Substitutions in a nanobody against a Saccharothrix carrier domain-containing protein

Target, a carrier domain-containing protein from Saccharothrix (possibly one domain of it): MSSAKAVVGSILTGEFRIRPEDMKPGATLADLNIDSLTVVELIEAVGQELGVRISEHEVTQWHTIPDLVATVEAKLAQRSAEPGR

Starting nanobody: QVQLVESGGGLVQAGGSLRLSCAASGYTFSINVMGWFRQAPGKEREGVAAMYLSSGRTLYADSVKGRFTISRDKGKNTVYLQMDSLKPEDTATYYCAASERRYVISQADHWGQGTQVTVSS

This is the structural model for those sequences.
């Protein structure tokens, strides 16, 4: 789903002012100077924008941007089948 | 134009507690988030805790979760950091930071002078 990737990218470049040239293939969030507190801020911003709840246990600073996008996509898929228990 | 003044640092034994405070003054109208950072000698500055002033939502670094609590004085731009179960690795200079944007780490526009916290074993 391309909307998750687009939203994550927009937030990283717009809100967190990450330069597009620094977003290299395989770069971790830590490589972009995103520490453990900033990861929590990032997933909060993404979650608010997309209407999903992303746990700080699911994303760490050692993940890459594609890892984050994959996590968001999984949460979006779960949203339509939200468990009632 | 915004001044941040930290206080409450000091020397404490491991397992002990300290409470830091940060008073924001000046043109504080557009401050949206306040937080705490720390830097030990020879290490990079790291984020510790943040609070969104409008909602009261709080965020914590992994290393301090469950031990540190950020709070605020109602009606004023004063935030506190309650530090419990302190460990020697918590030894650092602690800085208050404030941002006019939504996120402290990427947009901290104002910084305090820092207050030393030393945790002895």
């Amino acid at each position: 789903m391309s909307s998750a990737k687009a939203v994550v990218g927009s937030i990283l470049t717009g809100e967190f002012r990450i330069r597009p040239e620094d977003m290299k293939p395989g770069a971790t969030l830590a490589d972009l100077n995103i520490d453990s507190l900033t990861v929590v801020e990032l997933i909060e911003a993404v979650g608010q924008e997309l209407g999903v709840r992303i746990s700080e246990h699911e994303v760490t600073q050692w993940h890459t941007i594609p890892d984050l996008v994959a996590t968001v996509e999984a949460k979006l898929a779960q949203r339509s089948a939200e468990p009632g228990r | 134009q915004v001044q941040l003044v930290e206080s409450g640092g000091g020397l404490v034994q491991a397992g002990g507690s300290l409470r830091l405070s940060c008073a924001a003054s000046g043109y504080t109208f557009s401050i949206n988030v306040m937080g705490w950072f720390r830097q030990a000698p020879g290490k990079e500055r790291e984020g510790v805790a943040a609070m969104y002033l409008s909602s009261g939502r709080t965020l914590y670094a992994d290393s301090v979760k469950g031990r540190f609590t950020i709070s605020r004085d109602k009606g004023k731009n004063t935030v506190y950091l309650q530090m419990d179960s302190l460990k020697p690795e918590d030894t650092a200079t602690y800085y208050c930071a404030a941002s006019e944007r939504r996120y402290v780490i990427s947009q901290a526009d104002h910084w305090g002078q820092g207050t030393q916290v030393t945790v002895s074993s």

The site on the target comprises E15, F16, S36, L37, T38, V40, E41, E44, A45 and Q48 in helices, and R17, D35 and E56 in loops. It is largely acidic, with hydrophobic side chains among the charges. Numbering runs sequentially along each chain and follows no antibody scheme.

All structures here, and all judgments of whether binding rises, falls or holds steady, are computed rather than measured. Each trial alters the nanobody and is compared with the current lead, the best design so far. The first lead is the starting nanobody, which the modelling cannot place reliably on the target.

Trial 1. L59S in CDR2 and Y103E in CDR3 replace two residues with no assignable contacts. The pair is predicted to be harmful and is dropped. The variant has no reliable placement either, so contacts offer no explanation, though extra negative charge may suit an acidic site poorly.

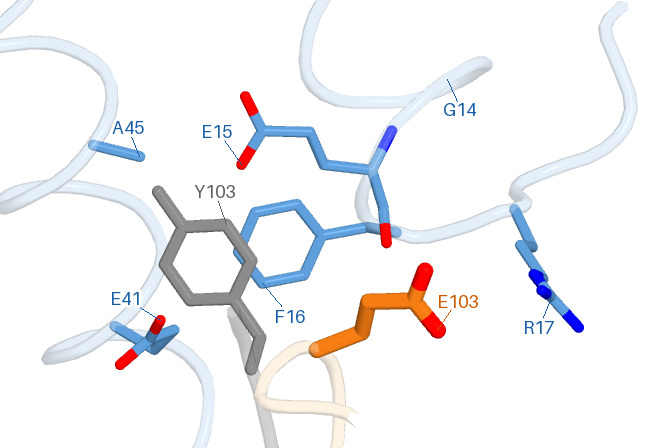
Y103E near target E15, F16, R17 and E41, with the old side chain in gray, the new one in orange and target residues in blue. Dashes in these pictures mark polar contacts in a single prediction; the text goes by what most predictions agree on, which may be fewer bonds.

Trial 2. A50I enlarges a small CDR2 side chain, again with no known partner. The substitution is predicted to be neutral and is not kept. The binding position remains uncertain, so this says little about what position 50 prefers.

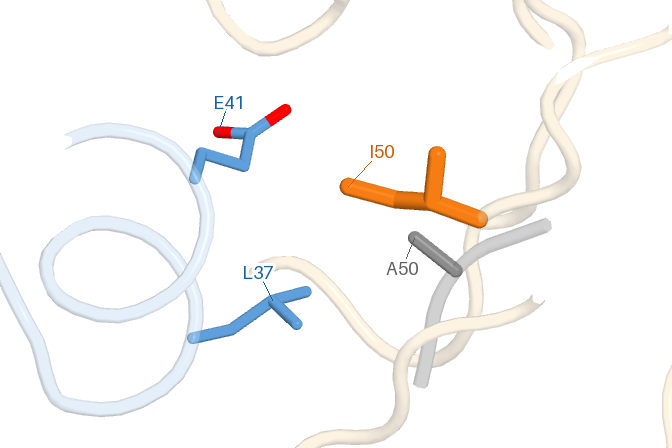
A50I with target L37 and E41.

Trial 3. V33M in CDR1 and V104P in CDR3 replace two valines of the still unplaced nanobody. The modelled interface improves greatly, and this variant becomes the current lead. A defined complex emerges, with P104 resting against target F16 and M33 grazing target E41. Proline offers a nonpolar ring to the aromatic side chain and restricts the backbone, which may hold CDR3 in a useful shape. The two substitutions arrive together, however, and neither can claim the gain alone.

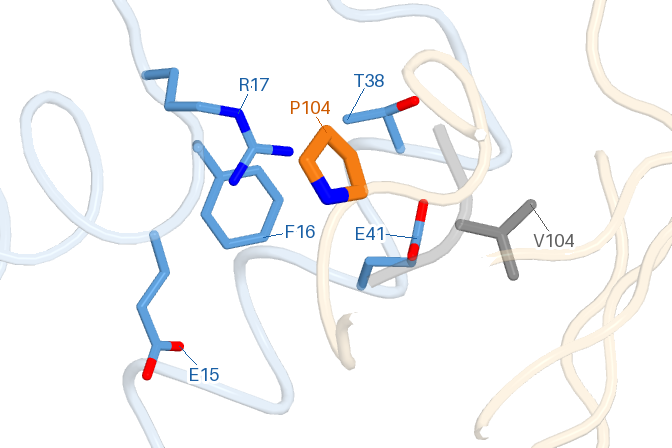
V104P with target E15, F16, T38 and E41.

Trial 4. S54G removes a CDR2 side chain that has no consistent contact with the target. It is predicted to be harmless but brings no benefit, so the lead stands. Glycine makes no consistent contact either, and although nanobody L59 loses its packing against target E41, position 54 appears to matter little.

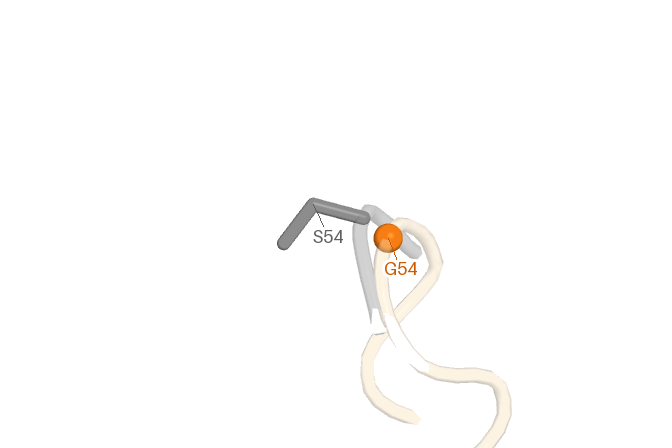
S54G, with no target residue close enough to be drawn.

Trial 5. R101N and P104I both fall in CDR3, where R101 lies against the similarly charged target R17 and P104 against target F16. The result is a large predicted loss, and both are discarded. N101 hydrogen-bonds to target E15, I104 touches F16 and E41, and nanobody Y52 meets E44. However, nanobody Y103 loses its packing on F16 and E41, and Q107 its hydrogen bond to the F16 backbone. Disturbing the loop seems to cost more than removing a charge repulsion repays.

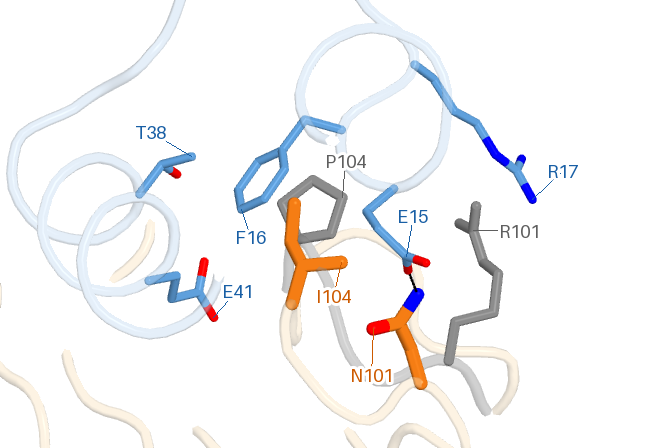
P104I and R101N with target E15, F16, R17 and E41.

Trial 6. L53R changes a CDR2 residue with no lasting contact. Q107L replaces a CDR3 glutamine that packs against target R17 and hydrogen-bonds to both R17 and the F16 backbone. The pair is predicted to be beneficial and joins the current lead. L107 keeps only the packing, R53 finds no steady partner, and nanobody R101 stops pressing on R17. Leucine may suit the hydrocarbon stretch of R17, or the added positive charge may favor the acidic target from a distance. The trial cannot separate these possibilities.

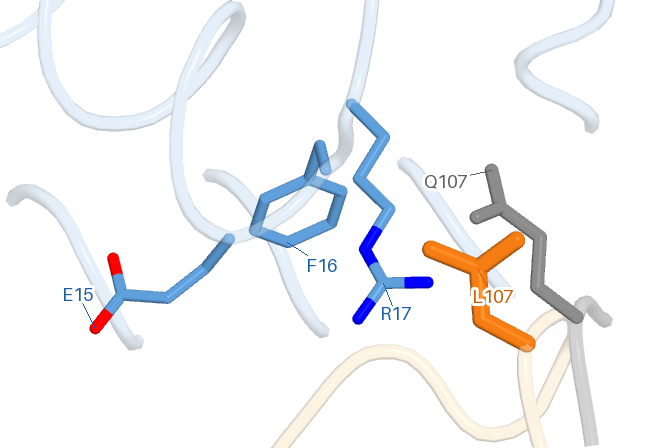
Q107L with target E15, F16 and R17.

Trial 7. L59Y and L107Y exchange two leucines for tyrosines. L59 sits against target V40 and E41, and L107 against target R17. The modelled interface deteriorates sharply, and the leucines stay. Y59 keeps V40 but trades E41 for E44, while Y107 retains R17 and adds packing on F16 and a hydrogen bond to its backbone. These contacts do not explain the loss, though one or both rings may be too bulky.

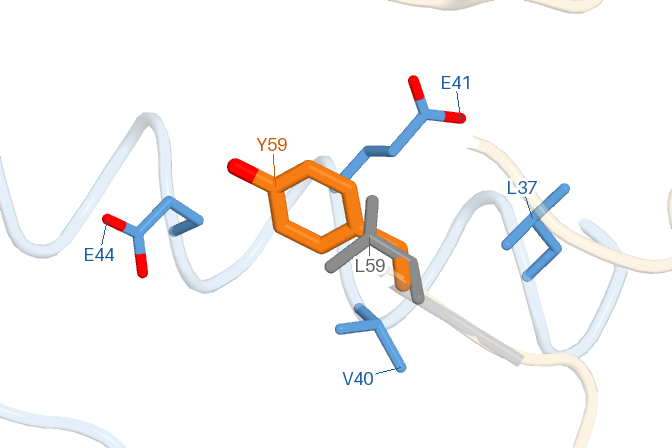
L59Y with target L37, V40, E41 and E44.

Trial 8. M33T shortens the CDR1 residue that now packs against target E41, and P104I replaces the proline on target F16. Together they are predicted to be strongly deleterious, and neither is kept. The nanobody can no longer be placed with confidence. Both positions changed in trial 3 are altered here, so their roles remain entangled.

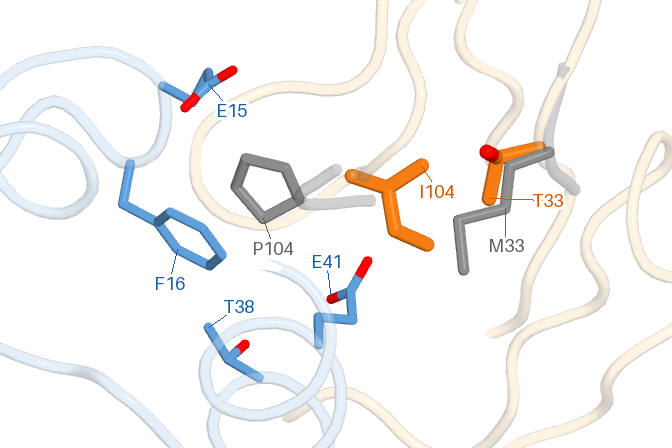
P104I and M33T, laid onto the earlier design's pose, with target E15, F16, T38 and E41.

Trial 9. Y103P replaces a tyrosine that spans target E15, F16, E41 and A45, and L107Q restores glutamine beside target R17. A large predicted loss leaves the lead unchanged. P103 reaches only F16 and E41, and Q107 packs on R17 without recovering its earlier hydrogen bonds. Proline probably covers too little of this surface, although the reversal at 107 may also contribute.

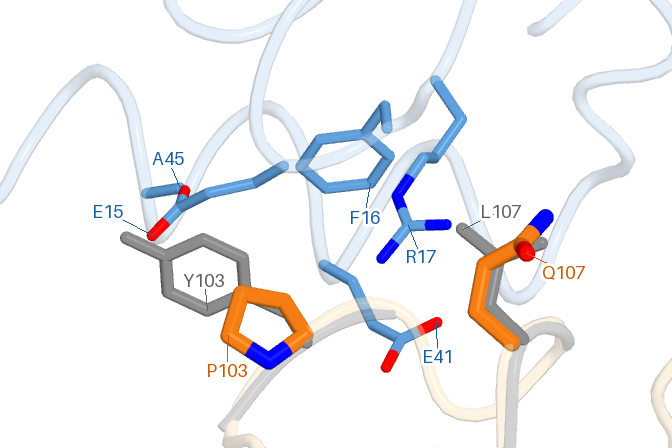
Y103P and L107Q with target E15, F16, R17, E41 and A45.

Trial 10. R101Y removes the positive charge near target R17, and Y103D puts an aspartate in place of the tyrosine that covers target F16 and its neighbors. The combination is predicted to be very harmful and is set aside. No dependable complex remains. A short acidic side chain near target E15 and E41 is a plausible cause, since it would give up packing and add repulsion, but R101Y cannot be cleared.

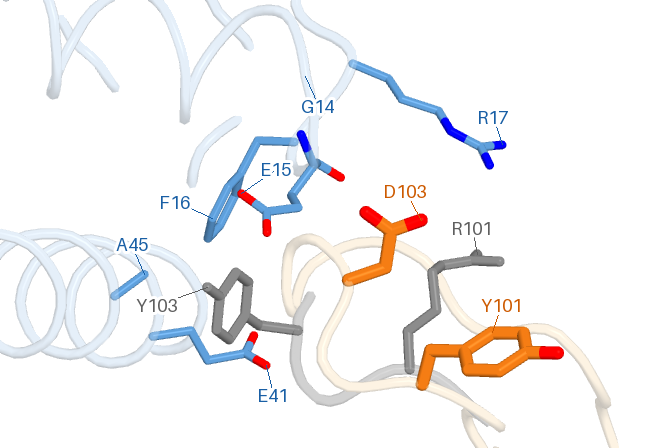
Y103D and R101Y, laid onto the earlier design's pose, with target E15, F16, R17 and E41.

Trial 11. P104S and S106P in effect move the CDR3 proline two places along. P104 lies on target F16, whereas S106 only brushes target T38. The modelled interface deteriorates severely, and the variant is dropped. Its position on the target is uncertain. A proline at 106 apparently cannot stand in for one at 104, and may itself distort the loop.

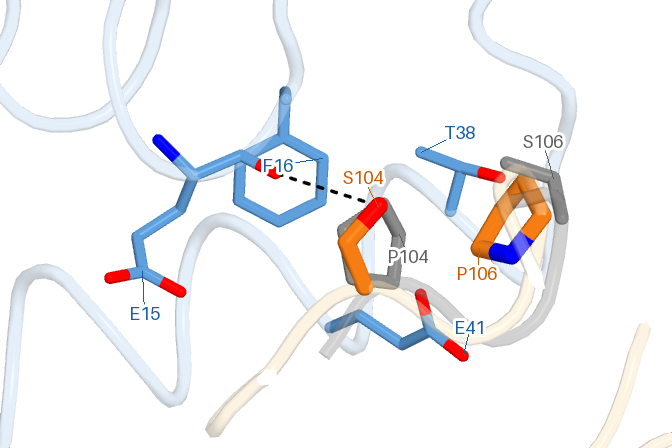
P104S and S106P with target F16, T38 and E41.

Trial 12. L59G strips away the side chain lying on target V40 and E41, while S106T adds a methyl group to the serine at the edge of target T38. The predicted loss is large, so neither carries forward. G59 only skims target L37 and V40, and T106 has no steady contact. Nanobody Y52 gains packing and a hydrogen bond with E41, which does not compensate. Lost hydrophobic cover over V40 is a likely contributor.

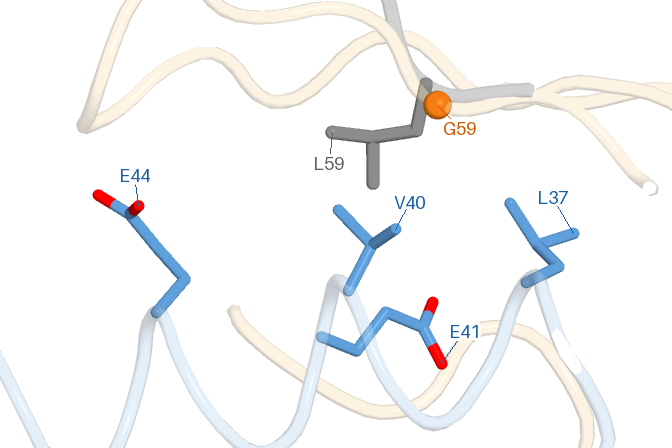
L59G with target L37, V40, E41 and E44.

Trial 13. P104L changes only the proline that meets target F16. It is predicted to be highly deleterious, and proline is retained. The variant has no reliable placement. Because leucine is also nonpolar, hydrophobicity alone seems insufficient here, and proline's compact shape or backbone constraint probably matters.

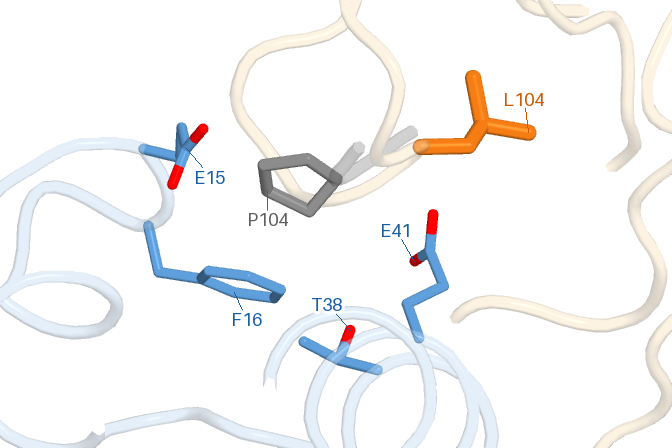
P104L, laid onto the earlier design's pose, with target E15, F16, T38 and E41.

Trial 14. Y103E and P104Y shift the tyrosine one place along CDR3. In the lead, Y103 touches target E15, F16, E41 and A45, and P104 touches F16. The modelled interface deteriorates greatly, and the lead stands. Y104 takes over the very partners Y103 had, the backbone of nanobody S106 hydrogen-bonds to E41, and E103 makes only marginal contact with E41. Recovering those partners is not enough, perhaps because the proline is gone and a new negative charge lies near a target glutamate.

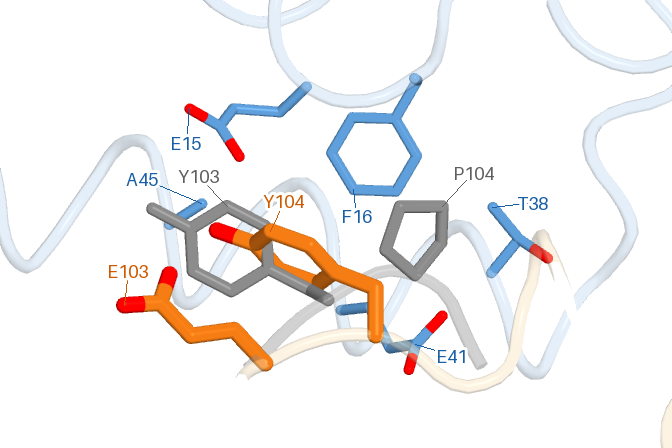
P104Y and Y103E with target E15, F16, E41 and A45.

Trial 15. P104I, previously paired with other substitutions, now replaces the proline on target F16 by itself. It is predicted to be very harmful and is not adopted. I104 still contacts F16, and nanobody R102 gains a salt bridge to target E49, but Y103 loses its packing on target E41. This suggests that proline helps position its neighbor. P104I alone could account for the losses in trials 5 and 8, so those say little about R101N or M33T.

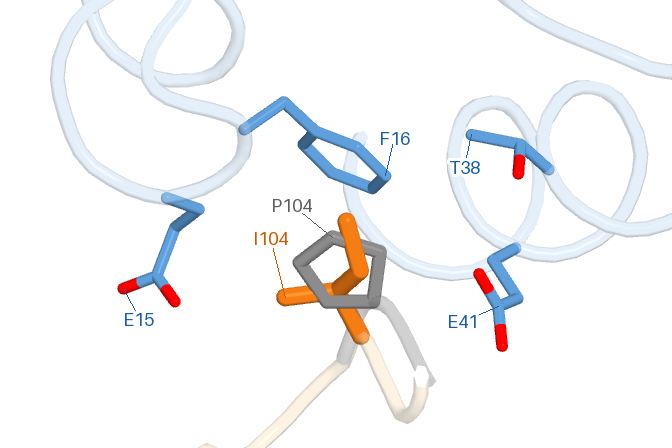
P104I with target E15, F16, T38 and E41.

Trial 16. I105L and L107I swap isomeric side chains in CDR3. I105 packs against target E41 and hydrogen-bonds to it through the backbone, while L107 lies on target R17. The swap gives a predicted loss and is discarded. L105 preserves the hydrogen bond but not the packing, and I107 still touches R17. Size and hydrophobicity are unchanged, so the position of the branch probably matters at one or both sites.

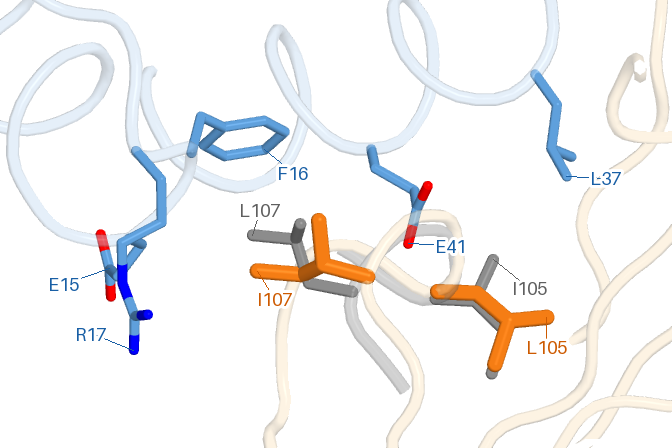
L107I and I105L with target F16, R17, L37 and E41.

Trial 17. L107V shortens the side chain resting on target R17. This is predicted to be deleterious, and leucine stays. V107 touches both F16 and R17, nanobody P104 and S106 gain contacts with target E41, S106 settles on T38, and R101 moves away from R17. Yet Y103 loses its packing on F16 and E41. Valine, which like isoleucine branches close to the backbone, may shift the loop at the tyrosine's expense.

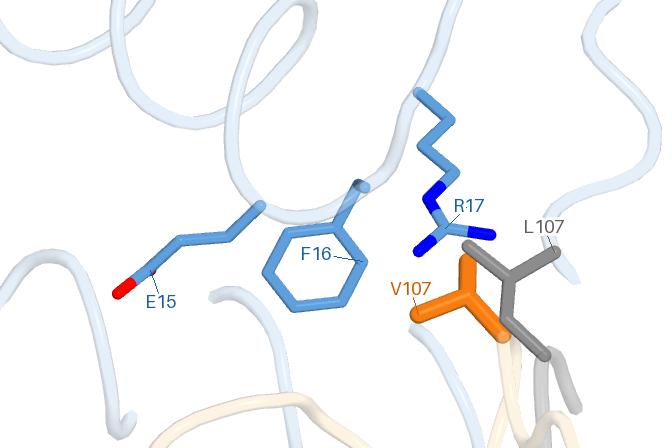
L107V with target E15, F16 and R17.

Trial 18. Y52R replaces a CDR2 tyrosine that only just reaches target E44. The substitution is predicted to be helpful and enters the current lead. R52 forms a salt bridge with E44, and nanobody Y103 gains packing on the same glutamate. A long, positively charged side chain appears to turn a glancing contact into a complementary one, and as the only substitution here it can take the credit.

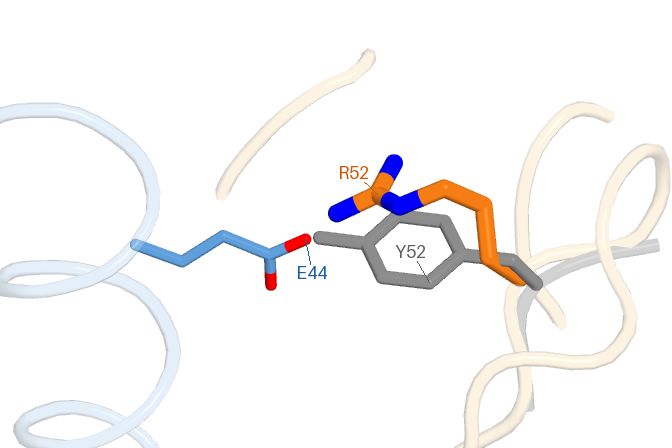
Y52R with target E44.

The best design overall is the trial 18 variant, which carries V33M, Y52R, L53R, V104P and Q107L. It has a confidently modelled interface and a large predicted gain over the start.

Final nanobody: QVQLVESGGGLVQAGGSLRLSCAASGYTFSINMMGWFRQAPGKEREGVAAMRRSSGRTLYADSVKGRFTISRDKGKNTVYLQMDSLKPEDTATYYCAASERRYPISLADHWGQGTQVTVSS

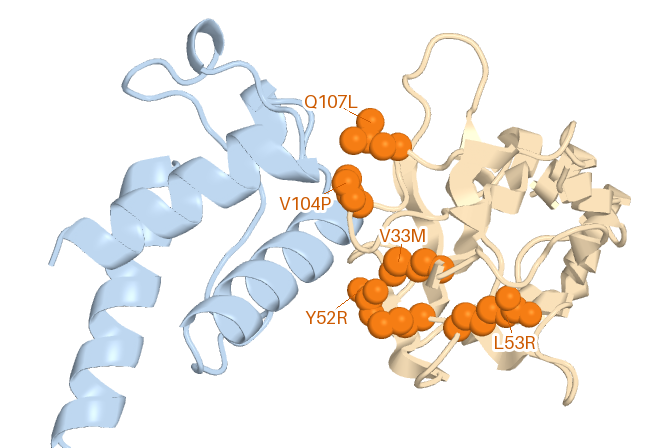
The whole final complex, with the target in pale blue, the nanobody in pale orange and the side chains that differ from the start as orange spheres.

The predictions favor a binder that covers target F16 and E41 with a precisely shaped CDR3. Proline at 104 has the firmest support, since leucine and isoleucine each bring a large predicted loss on their own. Beside it, Y103 spreads across target F16, E41, E44 and A45 and hydrogen-bonds to Q48, while the backbone of I105 bonds to E41. Leucine is preferred to valine at 107, against target R17. Nanobody L59 covers target V40 and E41, and M33 also meets E41, though neither is tested alone.

Around this core, the models favor positive side chains that reach the target's glutamates. Nanobody R52 and R57 pair with E44, R102 with E15, and framework K65 with E56, although only R52 is tested directly. The framework also contributes hydrogen bonds, from G47 to target D35 and from D62 to target S36.

The predictions argue against replacing P104 or disturbing the packing of Y103. More tentatively, because the evidence comes from paired substitutions, they disfavor acidic residues or proline at 103, proline at 106, and glycine, serine or tyrosine at 59. New contacts elsewhere are not expected to make up for loosening the fit around target F16 and E41.